A methionine on a helix of the target, a DUF488 domain-containing protein from a candidate division Zixibacteria bacterium, lies amid several side chains of the nanobody studied here.

Target sequence: MGTIYTAGYGSISIDLFFSLLKRQKIKILIDIRSRPYSKSRPEYRKQALEKFAGKEGIEYRFLGDKLGGRPNDGAYYHSDGSVKYQLLRKSPAYKEGIAELVALAETSDLCIMCAESLPQRCHRGFLVSETLYRMGIETRHILHEGRLIEHGKLRHEFKAGQIDLL

Starting nanobody: EVQLVESGGGLVQAGGSLRLSCVASGIISSRSIMAWYRQPPGNERDWVATIVRGRQAYADSVKGRFTVSRDNAKNTLYLQMNSLEPEDTATYYCWDFPGDIWGQGTLVTVSS

The two are predicted to dock like this:
Amino acid sequence: MGTIYTAGYGSISIDLFFSLLKRQKIKILIDIRSRPYSKSRPEYRKQALEKFAGKEGIEYRFLGDKLGGRPNDGAYYHSDGSVKYQLLRKSPAYKEGIAELVALAETSDLCIMCAESLPQRCHRGFLVSETLYRMGIETRHILHEGRLIEHGKLRHEFKAGQIDLL
Amino acid sequence: EVQLVESGGGLVQAGGSLRLSCVASGIISSRSIMAWYRQPPGNERDWVATIVRGRQAYADSVKGRFTVSRDNAKNTLYLQMNSLEPEDTATYYCWDFPGDIWGQGTLVTVSS
């Protein structure tokens, strides 16, 4: 099975973002944003991002419909607007998204992505990578300075309420 | 409906071996992730080993002693447990994902 990486583009250029991916020889970029849109960063909109990835020899896949951090169904929200991640991770769509992600990783190194630069502040870290970790699948977070950190080592930085209780 | 049934648990002396089996009844997806978990007495359920089509993974506490394997023709997941220690005493559960289906568990007791 290939390696599952994660990255968030934050404020870095699309050229720098892809240089980080290519350094790890990533073949597939998995977009897990619920809304793959940005008014201020048009280069990261779904269609533009997919085209850029293709030119860089990286396959783009959208899984934000299953692995997105802000679901459409209001049942997944507390009254203050925050997401019920404990409930979300049990949804059929989320489980199928995880299974699909793992299947894609069987033959290729891939990277899941979102907008937030810090994995401890993004559902890619405290939800998706944490789900994989708890089933014995390690992920590596790519930081903007080019450093890699294994999810198991990063878990100490998550807030207690963000990590799911089994 | 898929059901998972574990077997092979029992009482064994420290240093001994056991082989657990988990038989699935029904259709298991080719993309299924299968795993073993264990629940020591009075404790939470802990991850032990996972098998995905091309790879096995193990918890540090069992690495080198336990081996997970899958026989697709028999629709069966195995856990070979060698060099057993008293700390391995637990109820062992088989798990299938994304179905999120658990077996009933099989008790393993390791005496000192």
């Amino acid at each position: 099975m290939g390696t599952i990486y994660t990255a968030g583009y934050g404020s870095i250029s699309i050229d720098l973002f892809f240089s980080l991916l290519k350094r790890q020889k990533i073949k597939i970029l998995i977009d897990i944003r619920s809304r793959p849109y940005s008014k201020s960063r048009p280069e990261y909109r779904k269609q533009a991002l997919e085209k850029f990835a293709g030119k860089e020899g990286i396959e783009y896949r959208f899984l934000g419909d299953k692995l997105g951090g802000r679901p459409n169904d209001g049942a997944y929200y507390h009254s203050d607007g925050s997401v019920k991640y404990q409930l979300l991770r049990k949804s059929p769509a989320y489980k199928e998204g995880i299974a699909e992600l793992v299947a894609l990783a069987e033959t290729s190194d891939l990277c899941i992505m979102c907008a937030e630069s810090l994995p401890q502040r993004c559902h890619r870290g405290f939800l998706v990578s944490e789900t994989l970790y708890r089933m014995g699948i390690e992920t590596r977070h790519i930081l903007h300075e080019g450093r890699l950190i294994e999810h198991g080592k990063l878990r100490h930085e998550f807030k207690a309420g963000q990590i799911d209780l089994l | 409906e898929v059901q998972l049934v574990e077997s092979g648990g029992g009482l064994v002396q420290a240093g001994g071996s056991l082989r657990l089996s988990c038989v699935a009844s029904g259709i298991i997806s080719s993309r299924s992730i299968m795993a073993w978990y264990r629940q020591p007495p009075g404790n939470e359920r802990d991850w032990v080993a996972t098998i995905v089509r091309g790879r096995q993974a193990y918890a540090d506490s069992v690495k080198g002693r336990f081996t997970v394997s899958r026989d697709n023709a028999k629709n069966t997941l195995y856990l070979q447990m060698n060099s057993l220690e008293p700390e391995d005493t637990a109820t062992y559960y088989c798990w299938d994902f994304p179905g999120d289906i658990w077996g009933q568990g099989t008790l393993v007791t390791v005496s000192s």

All structures and outcomes below come from computation, and none from experiment. Residues are numbered sequentially along each chain, not by an antibody scheme.

The methionine is target M135. Beside it runs a target helix bearing hydrophobic I98, A99, V102 and A103 among charged K95, E96, E100 and E106, while loop residues M1, G2, G136 and I137 border the site. Every mutation is in the binder. Each variant is compared with the parent sequence, the best design so far, and its mutations are kept only if it comes out ahead.

## Variant 1: G54R and P98G

Q: Binder G54 in CDR2 has no steady partner, while P98 in CDR3 rests against target K95 and A99. What do G54R and P98G do together?

A: The pair is predicted to be very damaging, and no reliable binding pose emerges. Glycine may loosen CDR3, or arginine may crowd CDR2.

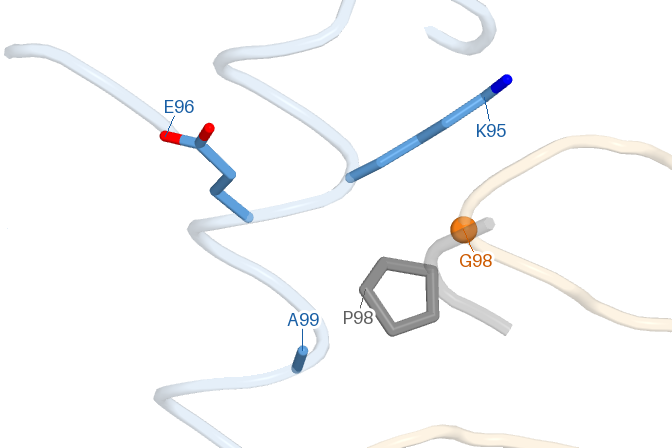
P98G is shown near target K95, E96 and A99, with the old side chain gray, the new residue orange and the target's residues blue. These views use one predicted model apiece and draw its polar contacts as dashes; only those that persist from model to model count as bonds in the text.

## Variant 2: V52A

Q: Binder V52 in CDR2 packs against target V102 and E106. What follows when V52A shortens it?

A: Predicted affinity rises sharply, and V52A enters the parent sequence. Alanine only grazes target V102, but binder R31 gains contact with target A99 and E100, though it also nears the like charge of target K66. The smaller side chain may let the nanobody settle better against the helix.

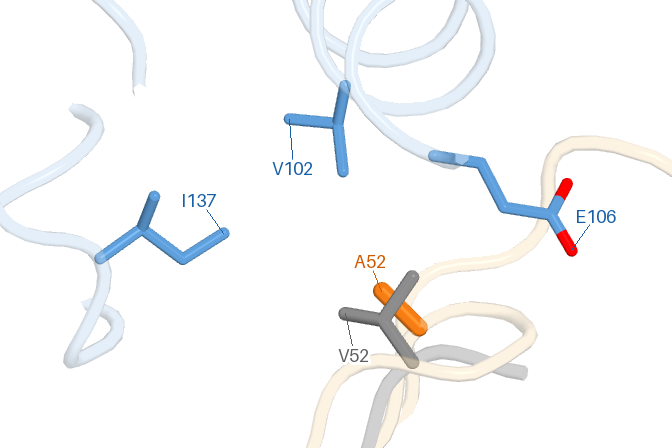
V52A is shown with target V102, E106 and I137.

## Variant 3: D100Q

Q: Binder D100 in CDR3 forms a salt bridge with target K95. How does the neutral replacement D100Q fare?

A: It comes out far behind in the prediction, with no dependable pose. Glutamine can hydrogen-bond but cannot balance lysine's charge, which probably matters here.

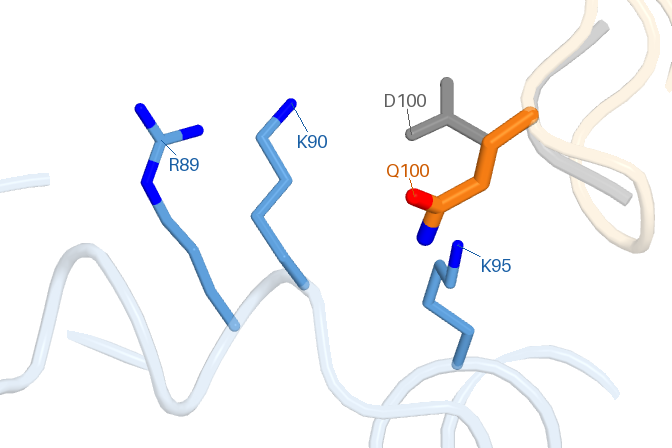
D100Q, laid onto the parent's pose, appears with target R89, K90 and K95.

## Variant 4: R31Q

Q: Binder R31 in CDR1 lies along target A99, E100 and A103, pairing with E100 but sitting close to the positive K66. What is the net effect of R31Q?

A: Predicted affinity falls steeply, and the nanobody's placement becomes uncertain. Arginine's reach and salt bridge seem to outweigh any repulsion.

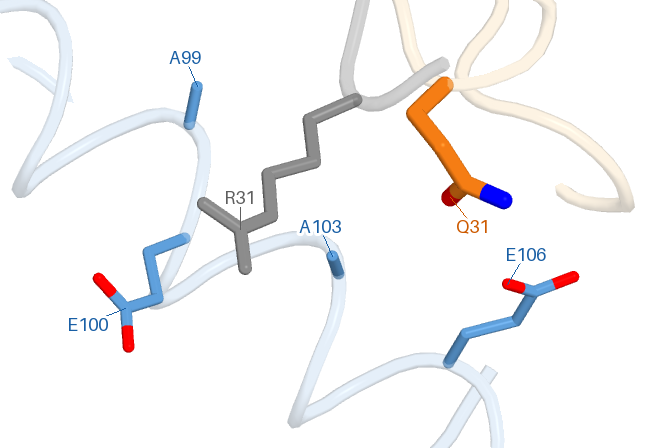
R31Q is shown beside target A99, E100, A103 and E106.

## Variant 5: R55Y and F97L

Q: Binder R55 in CDR2 touches target M1 and I137 and hydrogen-bonds to the G2 backbone. Binder F97 in CDR3 sits against target K95, I98 and M135. What comes of R55Y with F97L?

A: The combination is predicted to be highly damaging and yields no trustworthy pose. Tyrosine may miss the backbone bond, and leucine may cover less hydrophobic surface, but their effects cannot be separated.

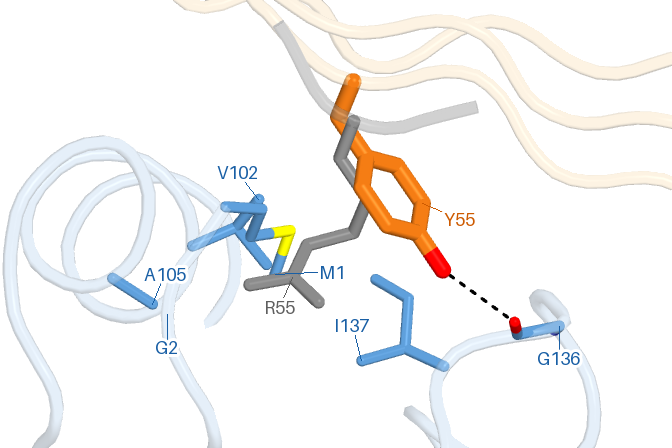
R55Y appears among target M1, G2, V102, A105, G136 and I137.

## Variant 6: W95I

Q: Binder W95 in CDR3 leans on target M135. What happens with W95I, which is smaller but still hydrophobic?

A: Predicted affinity falls a long way, leaving no convincing pose. Sulfur interacts favorably with aromatic rings, so the methionine may need tryptophan's broad face.

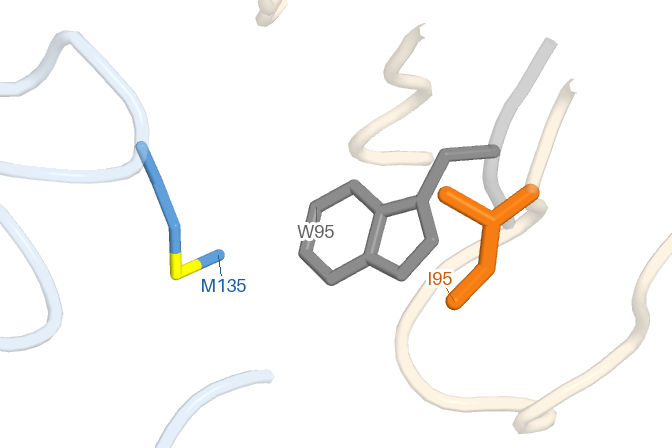
W95I is shown next to target M135.

## Variant 7: A52L and D100S

Q: Binder A52 brushes target V102, and binder D100 pairs with target K95. Where do A52L and D100S leave the design?

A: It comes out far behind in the prediction, without a settled pose. Added bulk at 52 and lost charge at 100 are both plausible causes, given the earlier single mutations.

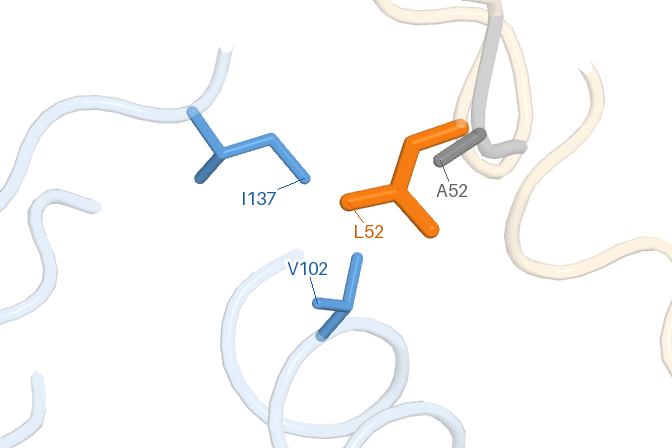
A52L, laid onto the parent's pose, appears with target V102 and I137.

## Variant 8: R53T and R55Q

Q: Binder R53 in CDR2 touches target A103 and forms a salt bridge with E106, while binder R55 reaches target M1, G2 and I137. What do R53T and R55Q bring?

A: They bring a large fall in predicted affinity. Threonine touches target E106 without the charge pairing, and glutamine contacts only target M1, bonding to its backbone. Binder R31 also loses its salt bridge to target E100. Weaker attraction to the helix's glutamates is a likely cause.

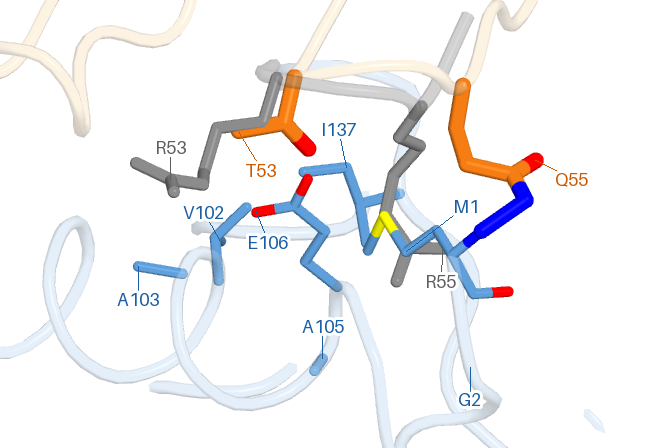
R55Q and R53T are shown with target residues including M1, G2, A103, E106 and I137.

## Variant 9: R31K and A52V

Q: Binder R31 spans target A99, E100 and A103, and binder A52 lightly meets target V102. What if R31K keeps the charge while A52V restores valine?

A: The pair is predicted to be strongly damaging. Lysine finds no steady partner, and valine only skims target M1, V102 and I137. Binder T50 gains packing on target M135, but binder R53 and R55 lose contacts. Valine has already fared worse than alanine, so lysine's share is unclear.

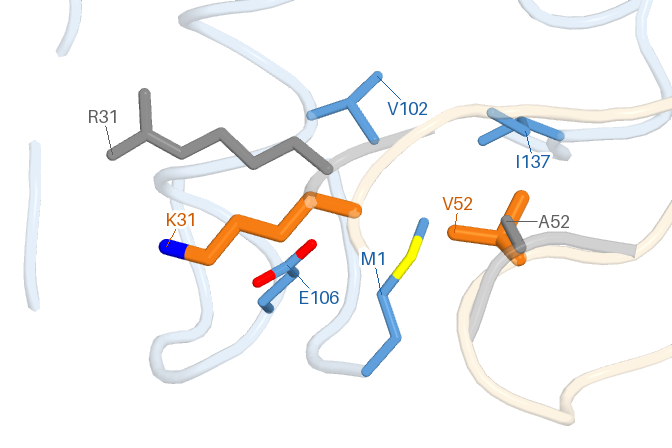
R31K and A52V appear with target M1, V102, E106 and I137, with the parent laid onto the new pose.

## Variant 10: F97Q

Q: The ring of binder F97 contacts target K95, I98 and M135. How does the polar mutation F97Q compare?

A: It comes out far behind in the prediction. Glutamine hydrogen-bonds to the target K95 backbone but gives up the ring's packing. Binder A57 gains target G136, while binder R31 leaves target A99 and E100. The new bond apparently cannot repay the lost hydrophobic contact.

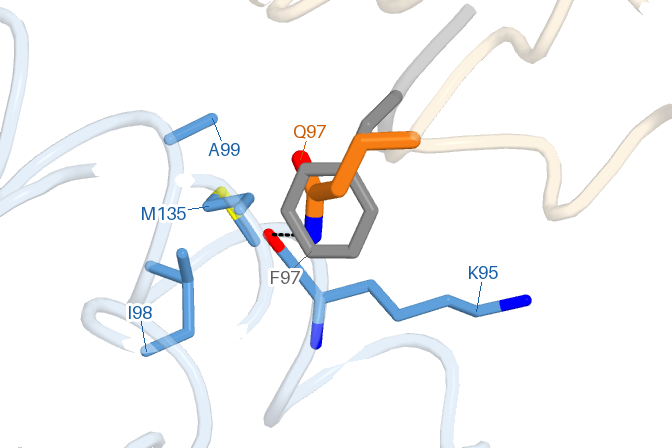
F97Q is shown against target K95, I98, A99 and M135.

## Variant 11: R55S and P98V

Q: Binder R55 engages target M1, G2 and I137, and binder P98 covers target K95, E96 and A99. What results from R55S with P98V?

A: Predicted affinity falls sharply. Serine contacts only target M1, bonding to its backbone, and valine barely reaches proline's partners. New backbone hydrogen bonds from binder R53 and G54 to target E106 seem insufficient to offset looser packing at the mutated sites.

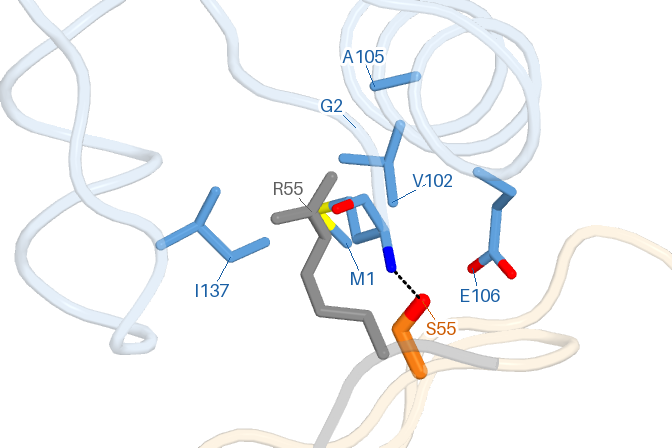
R55S appears with target M1, G2, V102, A105, E106 and I137.

## Variant 12: R31N and I33K

Q: In CDR1, binder R31 pairs with target E100, and binder I33 rests on target V102 and M135. What is the effect of R31N and I33K?

A: They are predicted to be severely damaging, with no credible pose. Asparagine removes a charge, while lysine probably buries one against hydrophobic surface. Either could be costly.

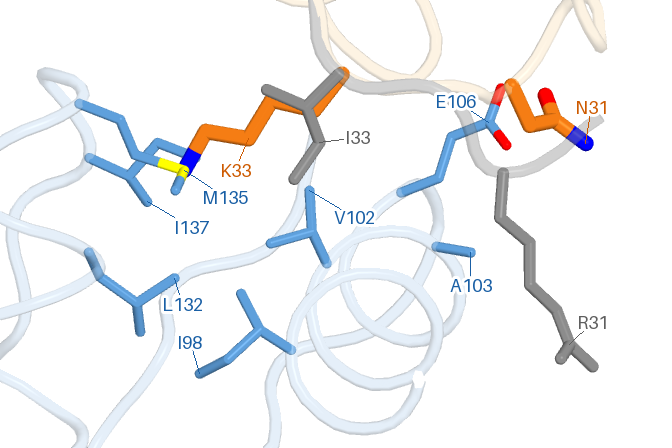
I33K and R31N, laid onto the parent's pose, appear with target residues including I98, V102, A103 and M135.

## Variant 13: I33G and F97L

Q: Binder I33 and F97 both touch target M135 and the neighboring helix. How does the design respond to I33G with F97L?

A: It ends far behind in the prediction and cannot be placed with confidence. Shrinking both side chains probably leaves gaps around the methionine, though neither mutation is tested alone.

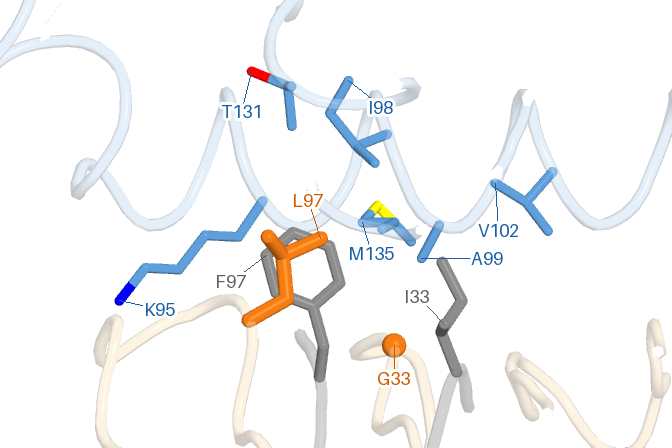
F97L and I33G are shown with target K95, I98, A99, V102, T131 and M135.

## Variant 14: G54S and P98L

Q: Binder G54 now grazes target M1 and E106, and binder P98 lies on target K95, E96 and A99. What do G54S and P98L change?

A: The pair is predicted to be advantageous, and both join the parent sequence. Serine hydrogen-bonds to target E106 through side chain and backbone. Leucine keeps proline's partners and adds a backbone bond to target K95. These gains may outweigh the loss of binder R53's salt bridge and of the bond from binder Y37 to the target R134 backbone.

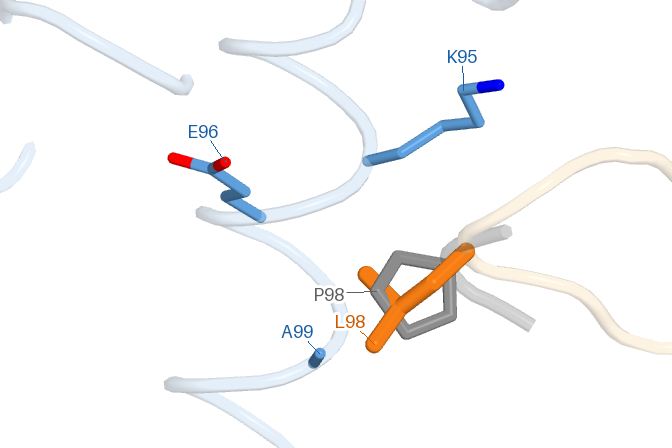
P98L is shown beside target K95, E96 and A99.

## Variant 15: L98F

Q: Binder L98 contacts target K95, E96 and A99. What happens when L98F puts a ring there?

A: Predicted affinity falls greatly. Phenylalanine keeps the backbone bond and the contacts with target K95 and E96 but loses A99, while binder R53 regains its salt bridge. The ring may fit poorly, though these modest changes hardly explain so large a drop.

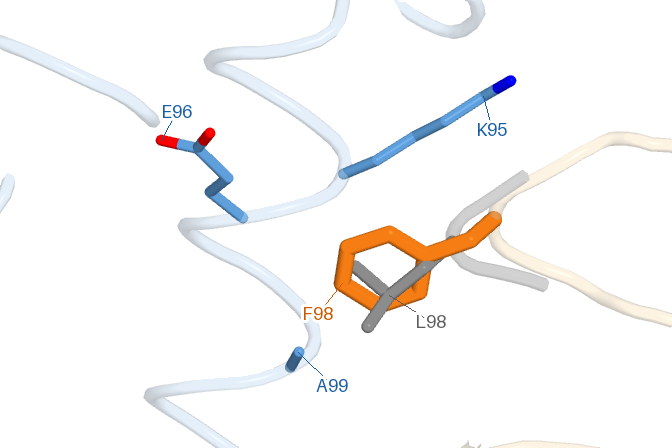
L98F appears with target K95, E96 and A99.

## Variant 16: T50R and L98E

Q: Binder T50 in CDR2 hydrogen-bonds to the target M135 backbone, and binder L98 sits over target K95, E96 and A99. How do the charged mutations T50R and L98E fare?

A: Together they are predicted to be very damaging, and no reliable pose remains. Arginine may be too long for threonine's place, and glutamate may repel target E96.

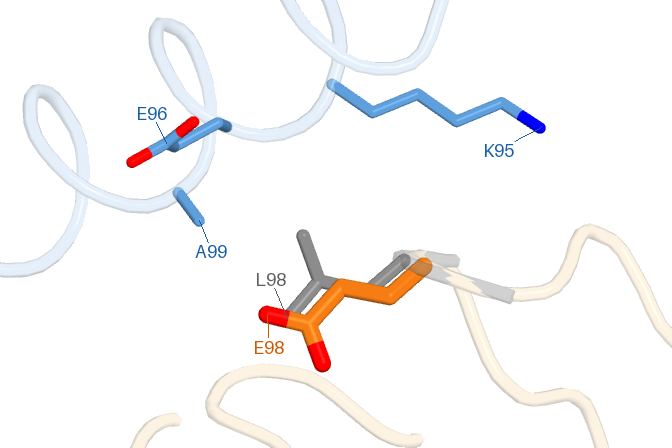
L98E is shown near target K95, E96 and A99.

## Variant 17: Q56I and L98P

Q: Binder Q56 in CDR2 has no lasting target contact, while binder L98 packs along the helix and bonds to target K95. What follows from Q56I with the reversion L98P?

A: The variant comes out ahead in the prediction and becomes the parent sequence. Isoleucine just brushes target M1, and proline rests on target K95 and A99. Binder Y37 recovers its bond to target R134, and binder D100 gains a salt bridge with target K95. Proline may hold CDR3 in a helpful shape, but neither mutation can be credited alone.

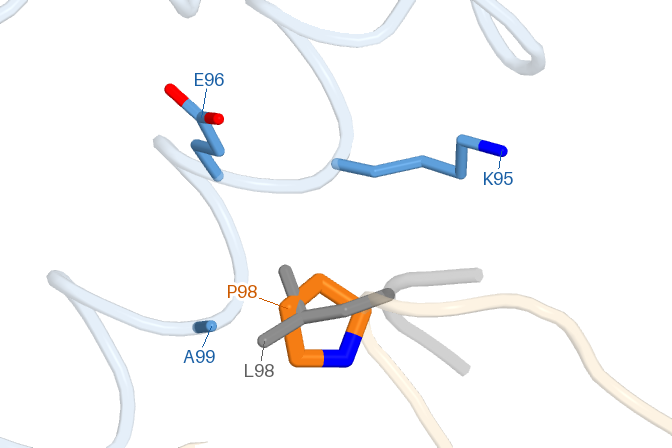
L98P appears beside target K95, E96 and A99.

## Variant 18: T50S and P98G

Q: Binder T50 bonds to the target M135 backbone, and binder P98 meets target K95 and A99. What do T50S and P98G do?

A: Predicted affinity falls heavily, with no dependable pose. Serine keeps the hydroxyl, and both variants containing P98G fare badly, so a loosened CDR3 is plausible, though unproven.

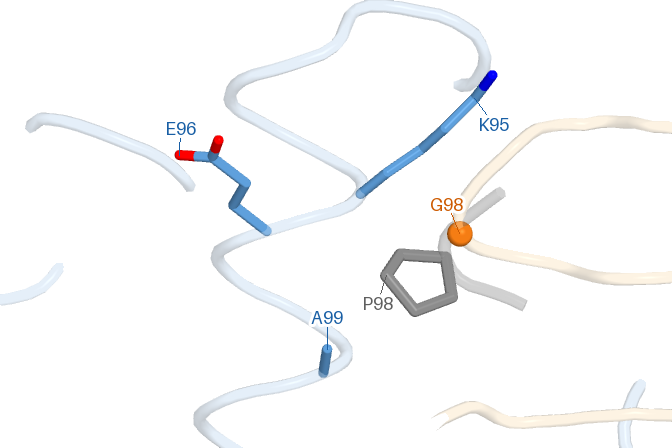
P98G is shown with target K95, E96 and A99.

## What this target wants

The best design is variant 17, which carries V52A, G54S and Q56I and comes out far ahead of the start in the prediction, with a confidently modelled interface.

Final sequence: EVQLVESGGGLVQAGGSLRLSCVASGIISSRSIMAWYRQPPGNERDWVATIARSRIAYADSVKGRFTVSRDNAKNTLYLQMNSLEPEDTATYYCWDFPGDIWGQGTLVTVSS

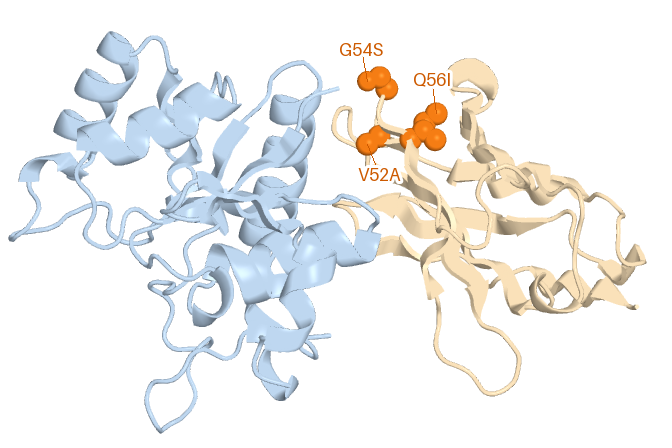
The final complex is shown with the target pale blue, the binder pale orange and the side chains that differ from the start as orange spheres.

The predictions favor a hydrophobic enclosure for target M135, built from binder I33 and the aromatic W47, W95 and F97, with binder Y37, W47 and T50 hydrogen-bonding to the nearby target backbone. Single mutations directly support the rings at binder 95 and 97.

Around this core, they favor binder R31 along target A99, E100 and A103, an acid at binder 100 facing target K95, and a small alanine at binder 52. Support for the rest comes from paired mutations: binder R53 and S54 at target E106, a long R55 reaching the backbone of target G2 and A105, and proline or leucine at binder 98.

The predictions argue against shrinking the core or making it polar, neutralizing the charged residues at its rim, adding bulk at binder 52, and placing phenylalanine, or probably glycine, at binder 98.